User: The target is 2-aminomuconate deaminase from Pseudomonadota: MSNVERLNPPGMAFPGMSQAVGCGDFVLVSGQVALKDKQIVAVGDPAGQTEQVFRNIEAVLAEAGLTLAHVVSLRCYLTSAEAYQAYAVVKNRIFADNPPAASAMVVTALVLPEIMVEVEAVAWRHALAKAVEV

The starting design is a 93-residue minibinder: QTLRELLDEFRREYEKIKASGEYTEEAYRRMKALKNKQYAKLFELRDEADRNGQAEEDEREYGYNSENYKIYKAFSQLWVSFQQDYREAQRRQ

Modelled complex:
């Protein structure tokens, strides 16, 4: 497909942005936060927020028929070094078999005070070139 | 319907389409519906486990190294292959 594909799971569309954009072989996922049912969950719990963030990335990728194993790049924004430690444990477990390129940054604040973790991702449609045996 | 049953159904339908060569819009819609069912089933199972507070069982059953997640990844690979075949067939028209 040569056209830009806009990907929004049901109920996640917002004016002026797409949850992800498919561009050729790549899917660029907008920064996800621990939003579930229009609420920030796992407040004060950066590991729990990280779990929810990756579930949200997975939901967005599912619109393209992709999985977290297709992720080749992560950029993470955190509000503290303690949040980084919690994030890293969860991320390293999820991506143990398919580690992406990764950056993590501690920032002064994210857009709401309850948000401790935000992650944007890039997926590549051909990251699982060999059949997965099941 | 289990994740494996959905995977097997997708495989069977994909083989029928490959054998006939009929990459129609109706076939594409059927295959996309199976793709959407697969993810919906995985999400439903994880969401129920989370509500029941069974984190260790969640990781073993639905974690990213679990058998169920391997089935989901295998499904995704078939979807990518089917989508490529469909695009190729449309291009030849």

Where do they meet?

Model: Binder helices 2 and 4 cover the target's R55 to L68 stretch, and helix 4 also follows its tail, H126 to V134. All structures and binding effects here are computed, with nothing measured experimentally.

User: What do the binder mutations R46T and S76T do?

Model: R46 forms a salt bridge with target E58, and S76 hydrogen-bonds to the backbone of target G65. Predicted binding is far weaker, with no reliable placement of the binder. Threonine probably cannot replace the bridge and may crowd the target backbone at position 76, but the effects are inseparable.

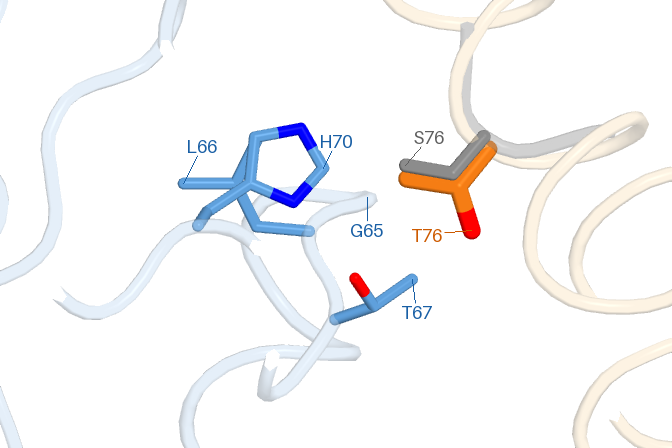
S76T overlaid on the earlier pose near target G65 and T67, with the old side chain gray, the new orange and target residues blue. These views use one predicted model apiece and draw its polar contacts as dashes; the text follows the consensus of the predictions, so the two can differ.

User: And K35R with N65D?

Model: K35 hydrogen-bonds to the backbone of target A62 and rests against G65; binder N65 grazes target D97. The modelled interface deteriorates sharply, leaving the pose uncertain. Arginine's bulk or repulsion between the aspartates could be responsible.

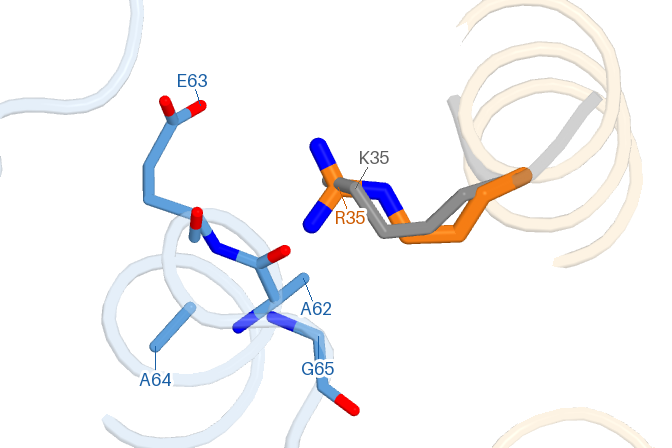
K35R overlaid on the earlier pose beside target A62 to G65.

User: What about Q84D?

Model: Q84, on helix 4, lies against target H126. Predicted binding is much stronger, and this mutant becomes the working design. D84 forms a salt bridge with target R125, and binder R87 gains one with target D25. Charge pairing apparently outweighs contacts lost by binder K73 and Q77.

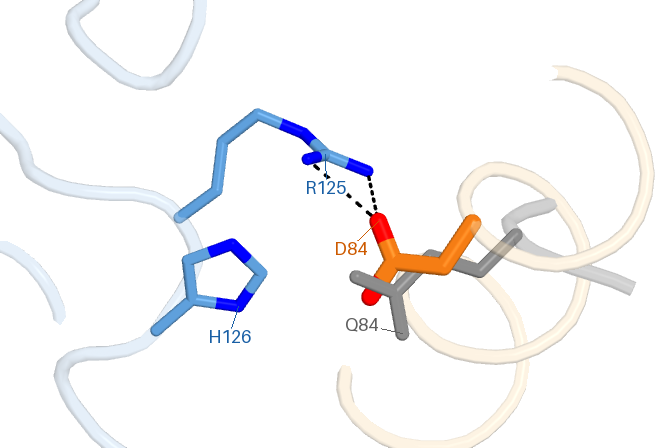
Q84D with target R125 and H126.

User: How does R46L fare on that background?

Model: R46, on helix 2, still pairs with target E58. The mutation is computed to be highly unfavorable, and no dependable pose emerges. Leucine is shorter and uncharged, which suggests that the salt bridge anchors this helix.

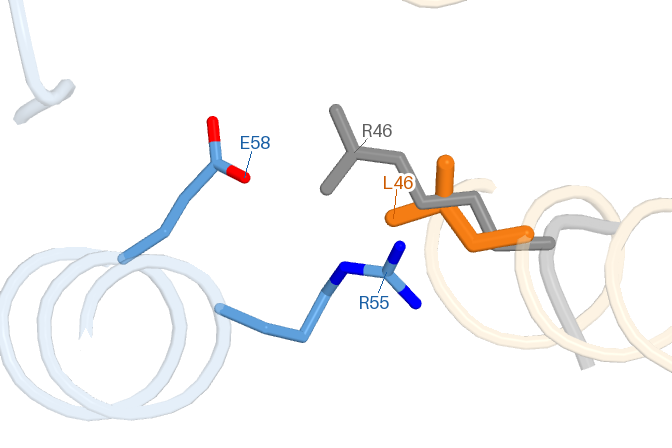
R46L with target R55 and E58.

User: What about K35N with Y64K?

Model: K35 bonds to the backbone of target A62 and E63, while the binder's loop residue Y64 covers target L68 and I94. This mutant is far inferior by the score and cannot be placed confidently. Asparagine may lack the reach, and lysine may suit the hydrophobic patch poorly.

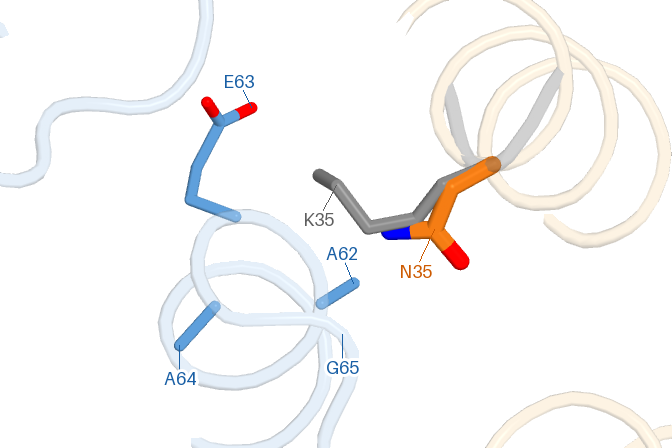
K35N overlaid on the earlier pose near target A62 and E63.

User: And Y39F with F43D?

Model: Both helix 2 residues touch target A62, and F43 also meets target E58 and A59. Predicted binding is much weaker, with no settled pose. Putting an acid beside target E58 is the likelier cause, though neither mutation is isolated.

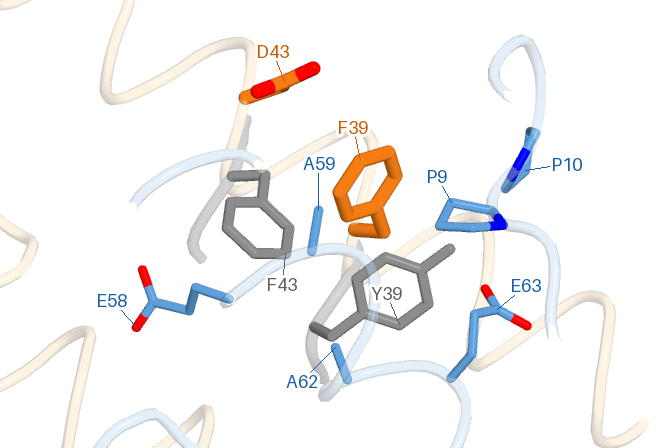
Y39F and F43D with target E58, A59 and A62.

User: What does R46Y do?

Model: It replaces the arginine paired with target E58. The modelled interface deteriorates. Y46 only brushes target R55 and E58, and binder D58 loses a salt bridge to that R55. A large polar ring seems no substitute for positive charge.

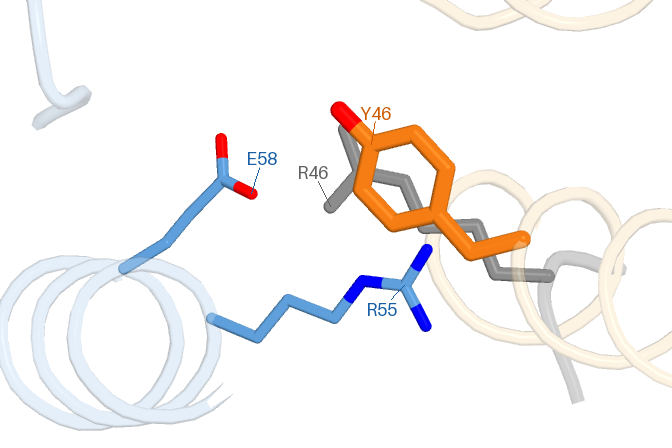
R46Y with target R55 and E58.

User: How about Y39F with N65S?

Model: Y39 contacts target A62, and N65, in a loop, skims target D97. The pair is computed to be favorable and joins the working design. F39 lies against target A62 and G65, while S65 makes no lasting contact. These small target residues may prefer a ring without a hydroxyl, although S65 could contribute.

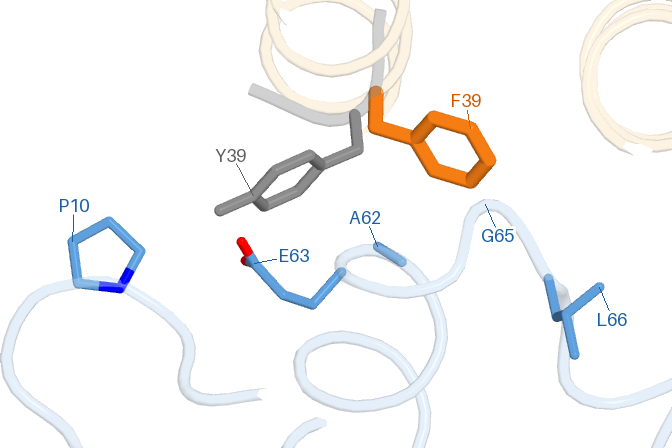
Y39F with target A62, G65 and L66.

User: And A49L, D50E and Q83D together?

Model: A49 and D50 have no stable target partner; Q83 hydrogen-bonds to target R125. Predicted binding is stronger, so all three carry forward. E50 forms a salt bridge with target R55 and D83 with target R125, while L49 stays out of contact. Either acid could explain the gain by complementing an arginine.

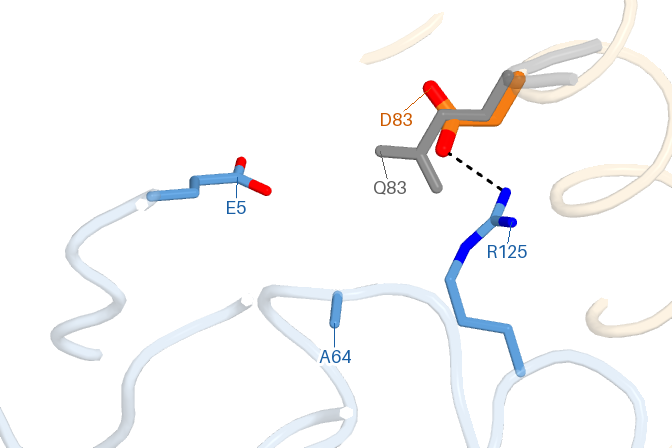
Q83D with target E5, A64 and R125.

User: What happens with R4Y and V80Q?

Model: R4, on helix 1, touches target V134 and bonds to its backbone; V80 lightly meets target L66, R125 and H126. The mutant is far inferior by the score. Q80 bonds to the backbone of target R125, but Y4 disengages and binder Y62 loses target E51 and R55. The new bond apparently cannot offset those losses.

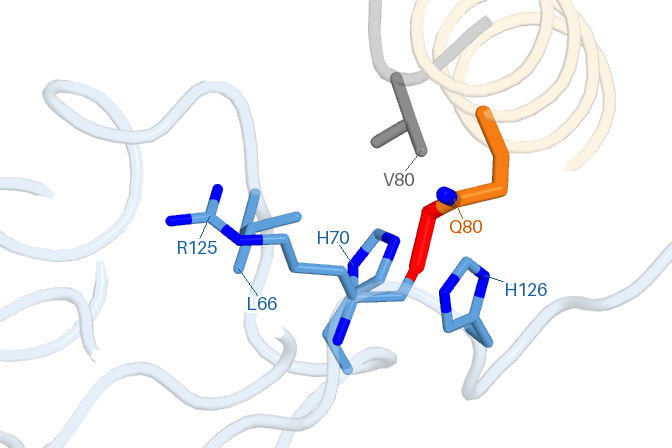
V80Q with target L66, R125 and H126.

User: And Q54N with Y72L?

Model: Q54 has no steady contact, while Y72 hydrogen-bonds to target E58 and rests on T67. Predicted binding is essentially unchanged, and the working design stays. N54 remains unengaged and L72 keeps the packing on target T67, suggesting that the tyrosine's hydrogen bond is dispensable.

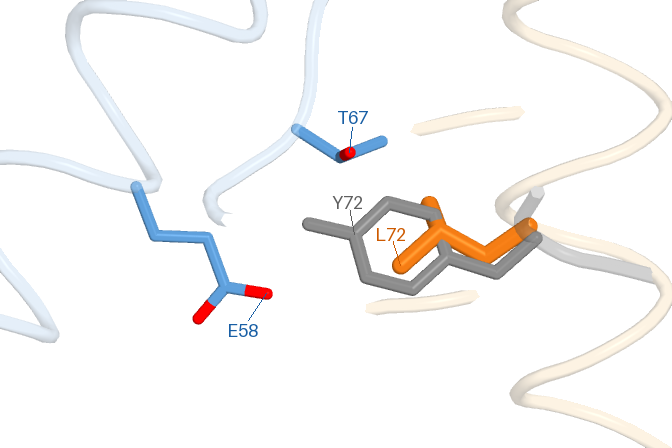
Y72L with target E58 and T67.

User: What about F39Y, V80F and Q93R?

Model: F39 covers target A62 and G65, V80 grazes target R125, and binder Q93 has no regular partner. The modelled interface deteriorates greatly, with no trustworthy pose. The restored hydroxyl or crowding by F80 might be to blame.

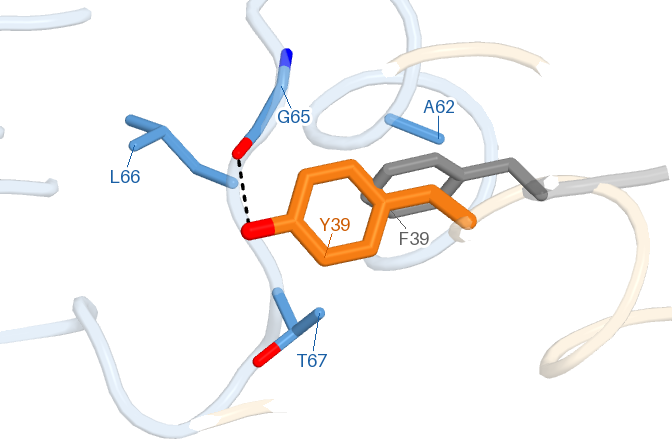
F39Y with target A62, G65 and T67.

User: And F39M, R46Y and Q77I?

Model: F39 sits on target A62 and G65, R46 pairs with target E58, and Q77 bonds to the backbone of target A129, K130 and V132. The combination is computed to be very unfavorable, and its placement is unclear. R46Y already scores poorly alone, and isoleucine's side chain cannot make glutamine's hydrogen bonds, probably adding to the cost.

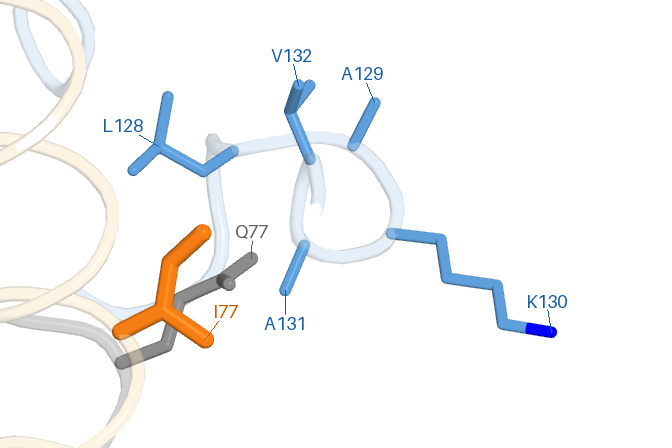
Q77I with target L128 to V132.

User: How does R46Y fare with Y62W?

Model: R46 bridges to target E58; Y62, on helix 3, contacts target E51, R55, L68 and I94. Predicted binding is far weaker, without a convincing pose. The bulkier tryptophan may compound the loss of arginine.

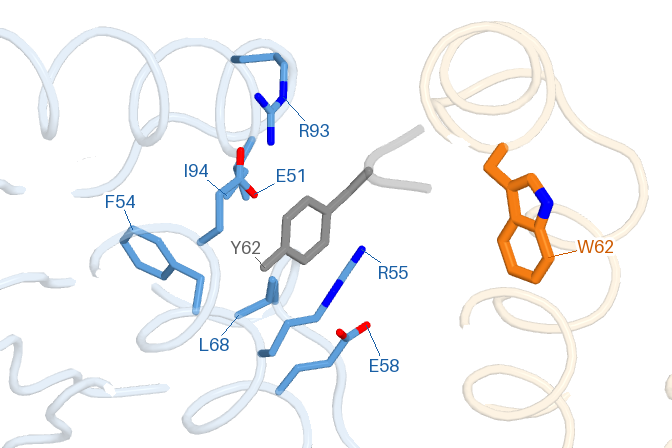
Y62W overlaid on the earlier pose near target R55, L68 and I94.

User: What about Y72L with W79Y?

Model: Y72 meets target E58 and T67; W79 covers target G65 and bonds to the backbone of A64. By the score this mutant is greatly inferior, and its pose is unresolved. Since Y72L is tolerated alongside Q54N, suspicion falls on losing tryptophan's broad ring and NH donor.

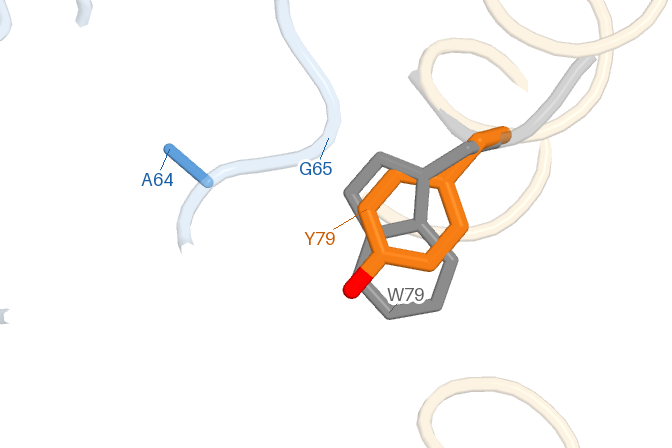
W79Y overlaid on the earlier pose beside target A64 and G65.

User: And K70R, V80F and D84A?

Model: K70 skims target V134, V80 brushes target L66, R125 and H126, and D84 pairs with that R125. The modelled interface deteriorates severely, leaving no clear binding mode. Losing the bridge is a plausible cause, but so is the bulk of F80.

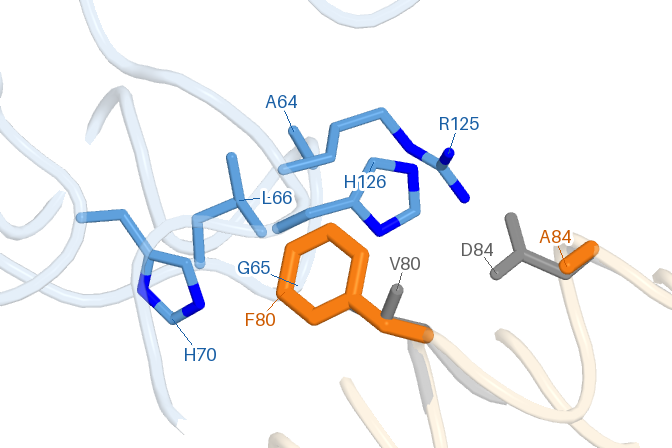
V80F and D84A overlaid on the earlier pose near target L66, R125 and H126.

User: What do Q77M and D84G do?

Model: Q77 bonds to the backbone of the target's tail, and D84 bridges to target R125. Predicted binding is much weaker, and the pose is doubtful. Neither replacement can supply those interactions, and glycine may also loosen helix 4.

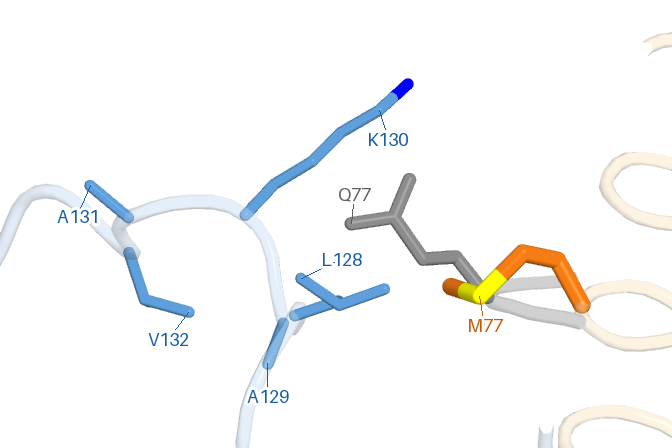
Q77M with target L128 to V132.

User: And D58A with Y72L?

Model: Binder D58 now has no persistent contact, while Y72 touches target E58 and T67. The modelled interface improves, and both mutations are kept. A58 stays unengaged and L72 still rests on target T67. Binder F39 gains target L66 and T67, and binder Y64 gains target L68, though binder Y62 loses target E51 and R55. Better packing may explain the result, but neither mutation is tested alone.

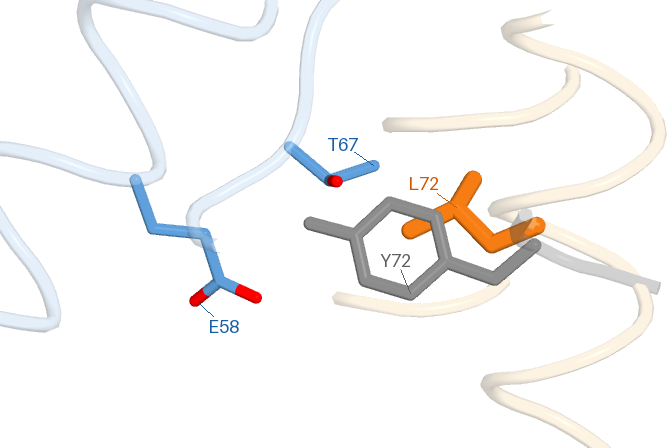
Y72L beside target E58 and T67.

User: Which design ranks highest, and what does this target want?

Model: The design carrying Y39F, A49L, D50E, D58A, N65S, Y72L, Q83D and Q84D is far superior to the start by the score, with a confidently modelled interface: QTLRELLDEFRREYEKIKASGEYTEEAYRRMKALKNKQFAKLFELRDELERNGQAEEAEREYGYSSENYKILKAFSQLWVSFDDDYREAQRRQ

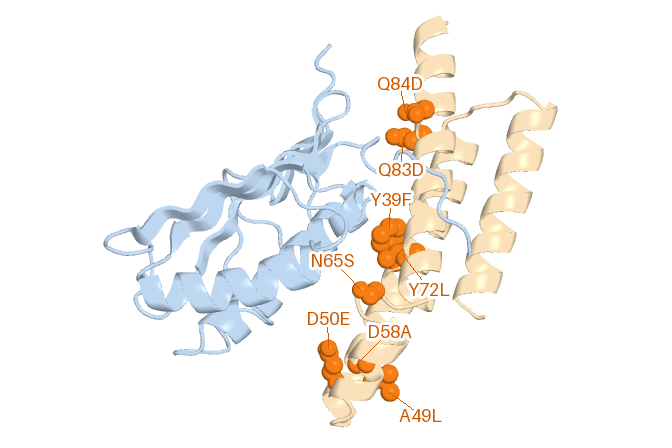
The final complex, with the target pale blue, the binder pale orange and side chains that differ from the start as orange spheres.

The predictions favor complementary charges around a snugly packed center. Binder D83 and D84 face target R125, binder D47 and E50 face target R55, and binder R46, E59 and R87 pair with target E58, R93 and D25, respectively. Evidence is clearest for R46 and D84, which single mutations isolate.

In the center, they favor aromatic binder residues F39, F43 and W79 over the patch around target A62 and G65, with leucine sufficient at binder position 72. Polar binder residues K35, S76 and Q77 hydrogen-bond to the target's backbone.

They disfavor replacing binder R46 with a neutral side chain. On the less direct evidence of combined mutations, they also disfavor an acid at binder position 43, larger residues at 80, nonpolar ones at 77, and losing K35, W79 or D84.